Scientist: Which surface of the target does this binder cover?

Colleague: The target is TsaE, a tRNA threonylcarbamoyladenosine biosynthesis protein from an Acidobacteriota bacterium. The binder, a 72-residue miniprotein with three helices, covers its first and last strands, an adjacent helix and nearby loops. Structures and binding effects alike are computed from a model of the interface, not measured.

Scientist: The target sequence is: MRSACEFVTHNPAETHEVGRTLGKGLHGGEIVLLFGPLGAGKTVFVQGLAEGLGLRPEEVRSPAYTLINEHPGKVSLFHADLYRLSPESLVDLGLEEIYGDDQVVAVEWAERLEEAGWDLVDAVTVEIDCHPTEDETRMIMLNALVPQVS

The starting binder is: MRERIREIIERQYEAYRELFERADERERRRLFRRLRANALIDVMAFLVALGLDPVGFIDEFDEEMRRRFGVR

The two are predicted to dock like this:
Amino acid sequence: MRSACEFVTHNPAETHEVGRTLGKGLHGGEIVLLFGPLGAGKTVFVQGLAEGLGLRPEEVRSPAYTLINEHPGKVSLFHADLYRLSPESLVDLGLEEIYGDDQVVAVEWAERLEEAGWDLVDAVTVEIDCHPTEDETRMIMLNALVPQVS
Amino acid sequence: MRERIREIIERQYEAYRELFERADERERRRLFRRLRANALIDVMAFLVALGLDPVGFIDEFDEEMRRRFGVR
């Protein structure tokens, strides 16, 4: 069982707005996994997400050496970027330790989690693709899944 | 518009009904978060299909969730 929504955006401000719309609807306890190539707009989306949560989007930057940045608020945002992560380091990342009812975890380069065989069924996924010929156009797919009870 | 949002929420609840009835307290909280996320995305998809901007309806969605479930 799956819910999905697609957006077509034509500039970074529109991509930011999709993130803001999602963030406005999140109440804490969610994991948001972002997929897409370099330069697709994942960090711009997370800036929007932060704004929708009532945080300051201008403070959101791709994590560098820290791997995870915290943005505290009524609903806090933990922002992870897995681009530089080695496969051996995924086990030590501690994403499950920062899960909580009063926070959202946004993970850029979530492809690393799939490569490591992580179970992604409890997440909202955000896939951002670049239009093949229109430089600033993006296709953004939001998904949420329900795991089966056995 | 409010009635259509309610219908989407009810369809999601019906999809989870049996799982909720079998679940313990911890699993019910997890299932509710998923139900809410699915309902949110379905409402957004519905609004986009109508050519509307979903951001303007998130508060209405939240009100209907509170009405239906008595939560935040």

Each design modifies the best so far, the parent sequence. What happens with L to R at position 19 and P to S at position 54?

Colleague: Binder L19, in the first helix, touches target V149, while P54, in the third, meets target F7. Predicted affinity decreases. R19 shifts to target P147, and S54 only grazes target T21. Giving up two nonpolar contacts may be the cost, though a salt bridge to target K24 also disappears.

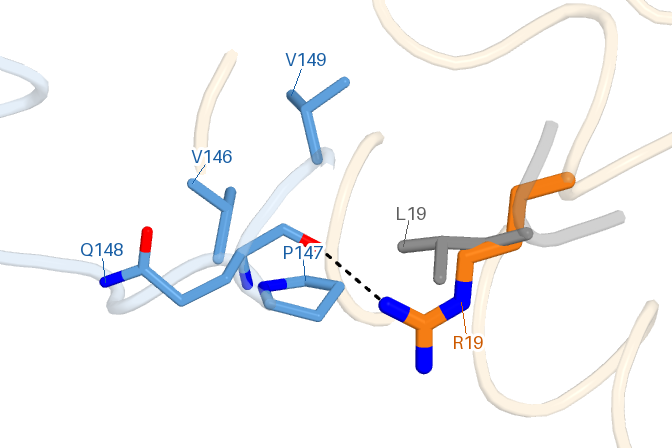
L to R at position 19 near target V146 through V149, with the old side chain gray, the new one orange and target residues blue. Only one of the repeated predictions is pictured each time, with dashes for its possible hydrogen bonds; the discussion ignores those that don't recur across predictions.

Scientist: What about L to F at position 19 and M to E at position 44?

Colleague: L19 contacts target V149, and M44, in the second helix, lies against target F7 and T21. Predicted affinity decreases sharply. The binder cannot be placed reliably, so its new contacts are unknown. Burying glutamate's charge in a largely nonpolar patch is a plausible cause, but F19 could contribute.

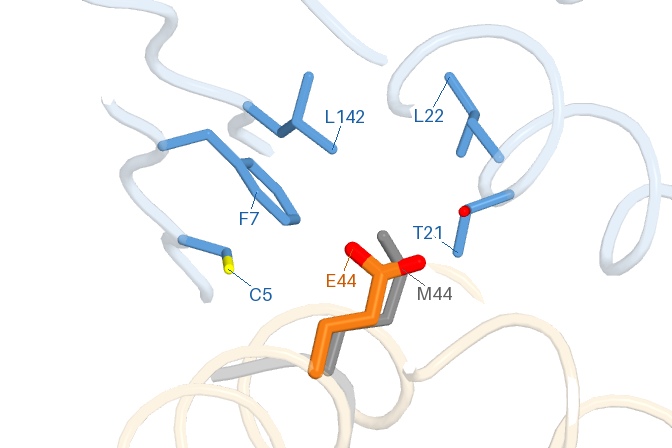
M to E at position 44, overlaid on the parent's pose, with target C5, F7, T21, L22 and L142.

Scientist: And Y to F at position 16 with R to M at position 66?

Colleague: Y16 rests against target M1, and R66 has no lasting target contact. Predicted affinity increases, making this the parent sequence. F16 meets target V146 and P147, while M66 stays out of contact. Binder R34 gains hydrogen bonds to the backbone of target V121 and L145. Removing the hydroxyl may suit the ring to these nonpolar neighbors, although neither substitution is tested alone.

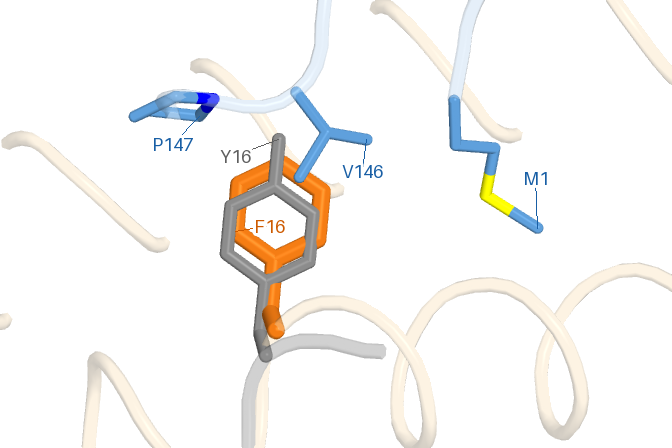
Y to F at position 16, with target M1, V146 and P147.

Scientist: How about A to G at position 15, V to D at position 48 and R to K at position 72?

Colleague: A15 touches target M1, V48 covers target C5 and F7, and the terminal R72 meets target H27. There is a large decrease in predicted affinity. G15 hardly reaches M1, D48 retains only F7, and K72 keeps H27. A carboxylate beside an aromatic ring is probably unfavorable, and glycine may loosen the first helix.

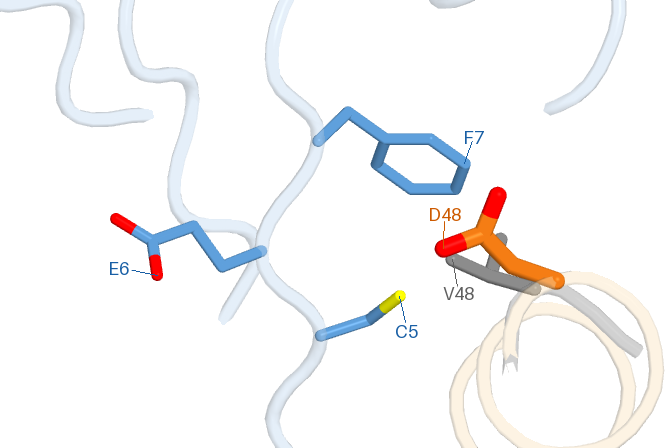
V to D at position 48, with target C5, E6 and F7.

Scientist: What comes of A to L at position 15 and D to V at position 62?

Colleague: A15 contacts target M1, and D62, in the third helix, hydrogen-bonds to target H27. Predicted affinity decreases greatly. L15 keeps M1, but V62 has no steady partner. Binder A45, V48 and P54 also lose contacts with target C5 or F7. The pair may shift the binder away from that strand, though the contacts do not reveal why.

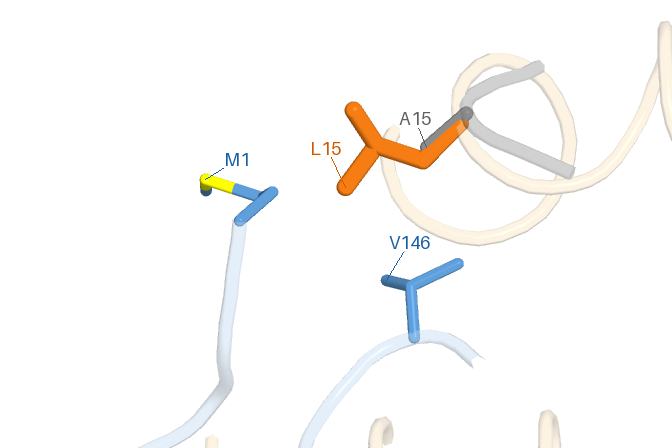
A to L at position 15, with target M1 and V146.

Scientist: Take Q to K at position 12, F to M at position 16 and A to L at position 45.

Colleague: Q12 hydrogen-bonds to target S3, F16 lies against target V146 and P147, and A45 touches target C5. This design's predicted affinity decreases. All three replacements keep those partners, so the contacts offer little explanation.

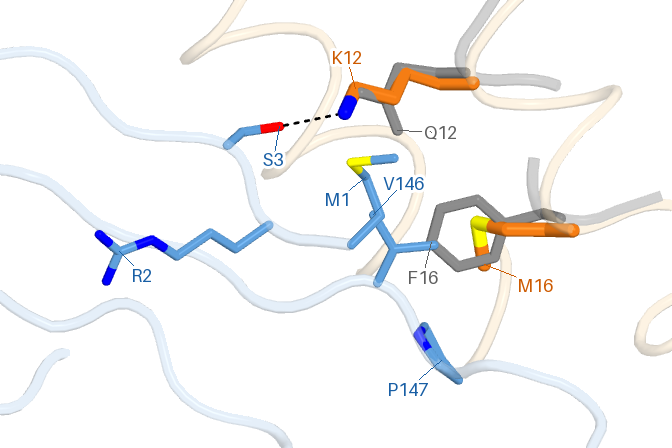
Q to K at position 12 and F to M at position 16, with target M1, S3, V146 and P147.

Scientist: And R to I at position 34, V to K at position 48 and D to Q at position 59?

Colleague: R34, in the second helix, forms a salt bridge with target D122, touches P147 and hydrogen-bonds to the target backbone. V48 covers target C5 and F7, while D59 brushes target K24. Predicted affinity decreases steeply. I34 still touches D122 and P147 but cannot make the polar bonds, K48 meets target E6 and F7, and Q59 makes no stable contact. The lost bonds and another charge beside F7 may both matter.

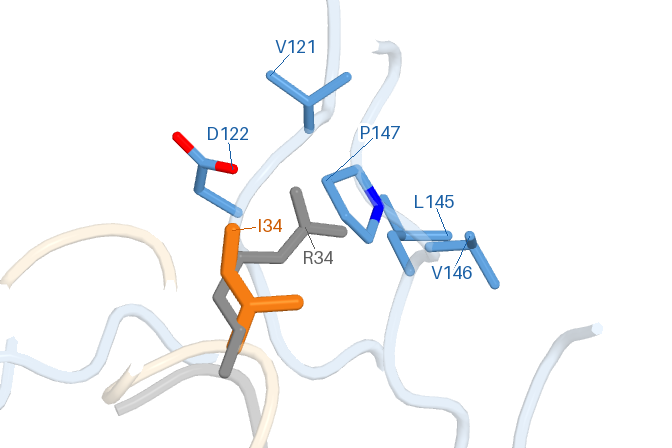
R to I at position 34, with target V121, D122, L145 and P147.

Scientist: What about A to V at position 37 with D to V at position 62?

Colleague: A37, in the second helix, scarcely reaches target V124, and D62 hydrogen-bonds to target H27. Predicted affinity is essentially unchanged, so the parent sequence stays. V37 sits against V124, and V62 against H27. Better nonpolar contact might offset the lost hydrogen bond.

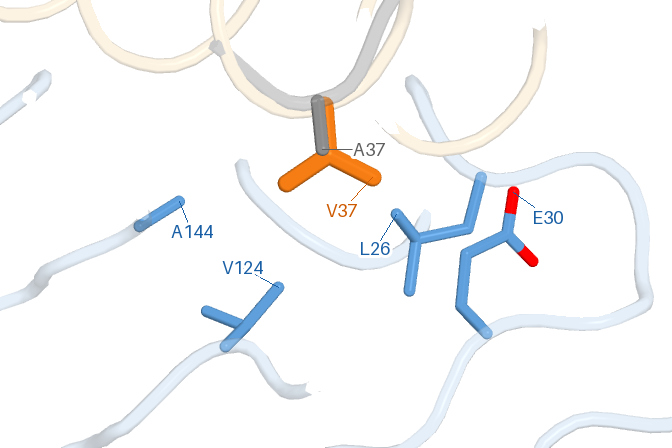
A to V at position 37, with target L26, E30, V124 and A144.

Scientist: How does a design fare with A to L at position 15, L to E at position 19 and A to V at position 37?

Colleague: A15 touches target M1, L19 meets target P147 and V149, and A37 grazes target V124. Predicted affinity increases, and all three substitutions carry forward. L15 spans target M1 and V146, E19 keeps P147, and V37 rests on V124. The larger side chains at 15 and 37 plausibly fill spare space. Each has already appeared in a design without a gain, however, so any benefit seems to depend on context.

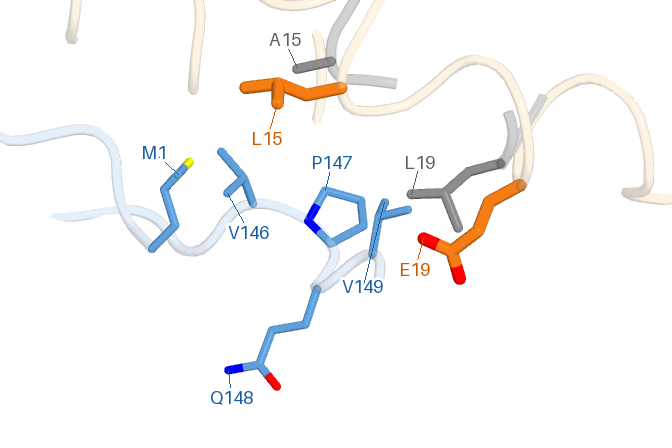
A to L at position 15 and L to E at position 19, with target M1 and V146 through V149.

Scientist: What of R to N at position 30 and I to W at position 58?

Colleague: R30 touches target D122, and I58, in the third helix, leans on target K24. Predicted affinity holds about level, and neither substitution is kept. N30 loses contact, while W58 covers target K24 and G25 and hydrogen-bonds to the backbone of target T21. Gains and losses may cancel.

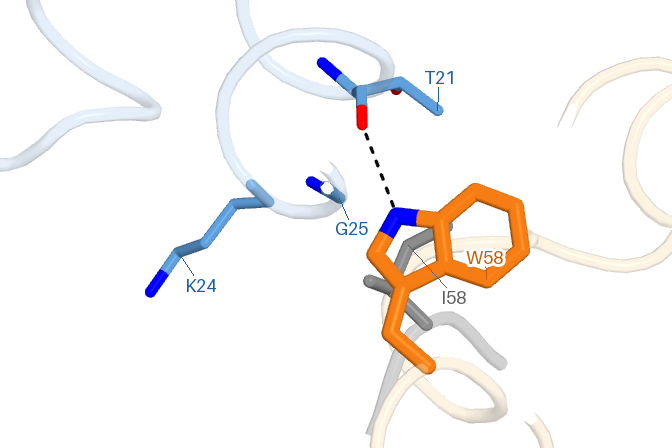
I to W at position 58, with target T21, K24 and G25.

Scientist: Consider E to L at position 19, R to H at position 33 and V to Y at position 37.

Colleague: E19 touches target P147, and V37 meets target V124. R33 lies along target G29 and E30 and forms a salt bridge with target D101. Here predicted affinity decreases. L19 adds target V149, H33 hydrogen-bonds to target D101 and the G28 backbone, and Y37 reaches target L22, L26, V124 and A144. Despite that wider reach, the tyrosine may crowd the site, or the lost R33 salt bridge may outweigh it.

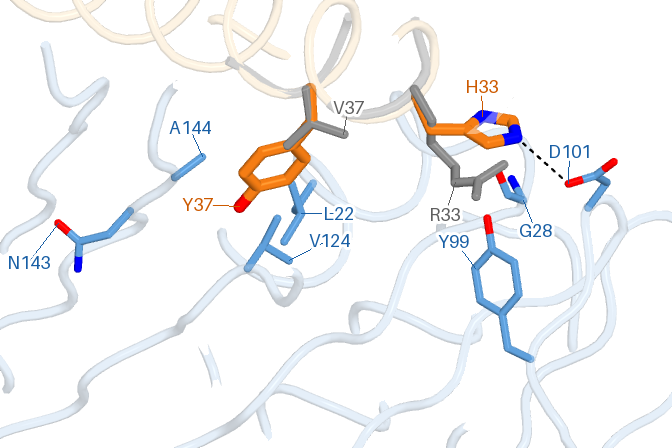
V to Y at position 37 and R to H at position 33, with target L22, G28, D101, V124 and A144.

Scientist: And E to G at position 18 with R to M at position 36?

Colleague: E18 skims target V149, while R36 touches target H27 and hydrogen-bonds to the backbone of target G25. Predicted affinity stays much the same, and the parent sequence stands. G18 has no steady partner, and M36 lies against target E30. The arginine's hydrogen bond appears dispensable here.

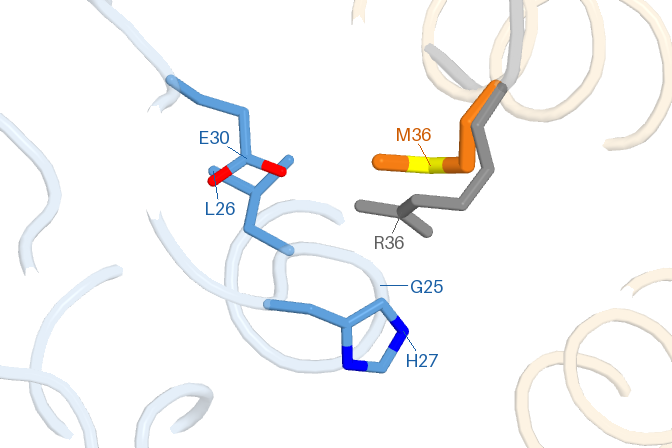
R to M at position 36, with target G25, L26, H27 and E30.

Scientist: What happens with N to A at position 38 and R to N at position 72?

Colleague: N38, in the second helix, hydrogen-bonds to target S3 and the L145 backbone, and touches target A144 and V146. R72 rests on target H27. Predicted affinity increases, and both substitutions join the parent sequence. A38 keeps only its backbone hydrogen bond to S3, N72 adds one from its own backbone to H27, and binder I41 regains target L142. Alanine may stabilize the helix or let it settle closer, but the new terminal bond could also help.

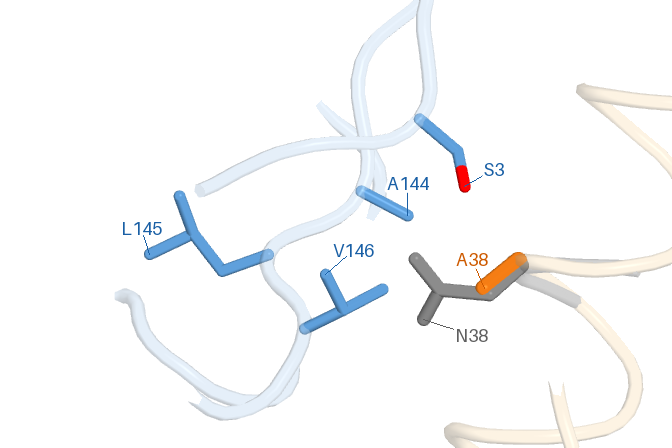
N to A at position 38, with target S3, A144, L145 and V146.

Scientist: How about A to G at position 38 and L to K at position 40?

Colleague: A38 bonds through its backbone to target S3, and L40 lies over target G25. The decrease in predicted affinity is large. G38 keeps its bond, and K40 hydrogen-bonds to the backbone of target T21, L22 and K24, but binder R36 and D62 lose their bonds to target G25 and H27. The new bonds may not repay stripping water from lysine, and glycine may weaken the helix.

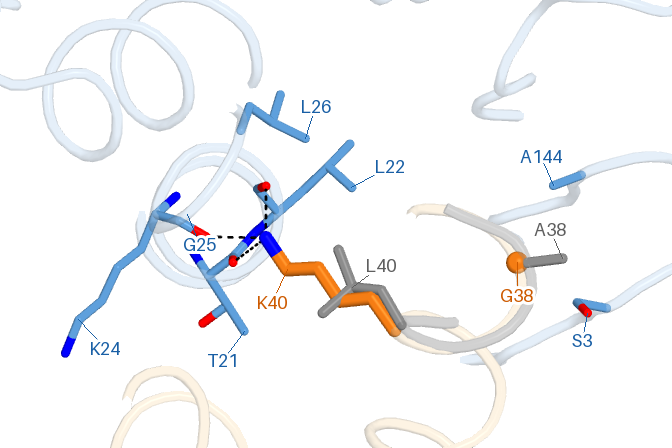
L to K at position 40 and A to G at position 38, with target S3, T21, L22, K24 and G25.

Scientist: Take Q to I at position 12, L to M at position 15 and R to Y at position 33.

Colleague: Q12 hydrogen-bonds to target S3, L15 contacts target M1, V146 and V149, and R33 pairs with target D101. Predicted affinity decreases markedly. I12 touches M1 instead, M15 keeps M1 and makes a backbone hydrogen bond to target Q148, and Y33 has no lasting contact. Losing the polar links to S3 and D101 is a likely contributor.

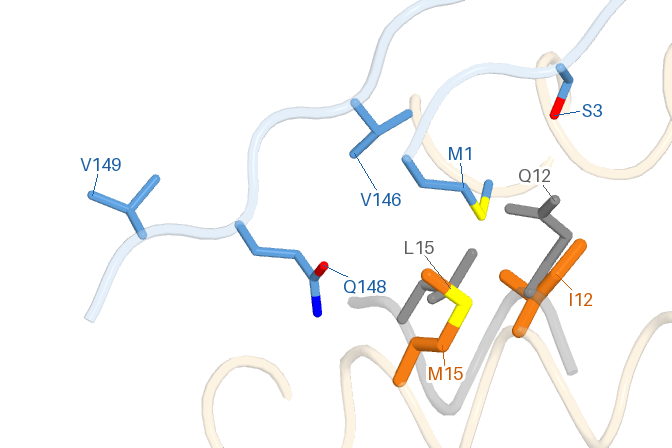
L to M at position 15 and Q to I at position 12, with target M1, S3, V146, Q148 and V149.

Scientist: And F to Y at position 16 with R to F at position 34?

Colleague: F16 sits against target V146 and P147, while R34 bonds to target D122 and the L145 backbone. Predicted affinity decreases. Y16 only brushes target M1 and V146, and F34 lies along target A144 through P147. Nonpolar contact may be a poor replacement for the salt bridge, and the result also fits a preference for phenylalanine at 16.

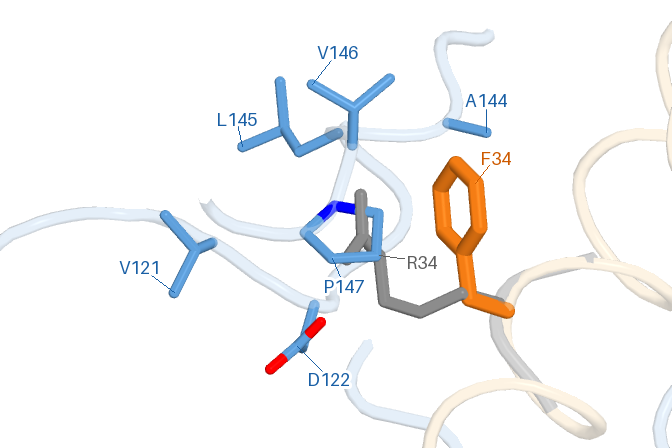
R to F at position 34, with target D122 and A144 through P147.

Scientist: What about E to M at position 19 and M to L at position 44?

Colleague: E19 touches target P147, and M44 meets target F7 and T21. There is no appreciable change in predicted affinity, so neither is retained. M19 keeps P147, while L44 contacts target C5 and T21. Leucine probably preserves the nonpolar character that glutamate lacks.

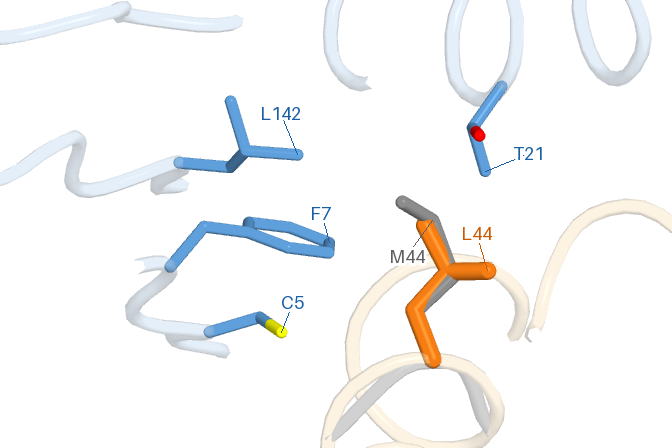
M to L at position 44, with target C5, F7, T21 and L142.

Scientist: Which design is best overall?

Colleague: The one combining binder L15, F16, E19, V37, A38, M66 and N72. Its modelled interface is confident, and its predicted affinity is far above that of the starting binder.

Its sequence is: MRERIREIIERQYELFREEFERADERERRRLFRRLRVAALIDVMAFLVALGLDPVGFIDEFDEEMMRRFGVN

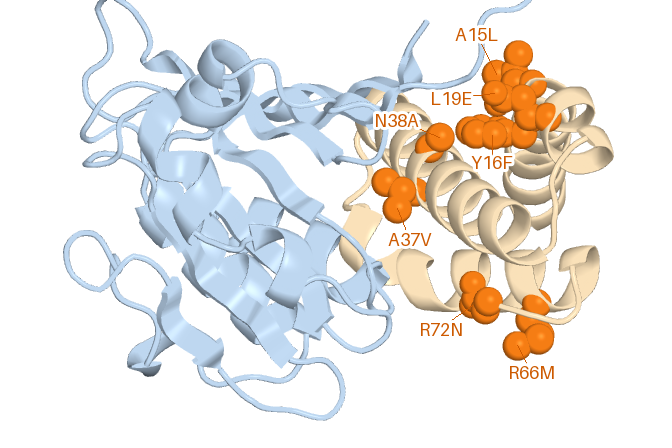
The final complex, with the target pale blue, the binder pale orange and side chains that differ from the start as orange spheres.

Scientist: So what does this target want from a binder?

Colleague: The predictions favor a nonpolar face on the second helix: V37 against target V124, L40 over target G25, and M or L at 44 with A45 and V48 around target C5 and F7. Binder I41, never varied, spans the target's first and last strands, and alanine suits position 38. On the first helix, they favor L15 and F16 near target V146.

Around that core, they favor polar links from binder Q12 to target S3, R33 to target D101, R34 to target D122, and the backbone of N72 to target H27. Binder positions 18, 30, 36 and 58 appear more tolerant. The predictions disfavor charges at 40, 44 and 48, glycine at 15 or 38, and possibly a bulky ring at 37. Because the substitutions come in groups, each of these preferences remains an inference.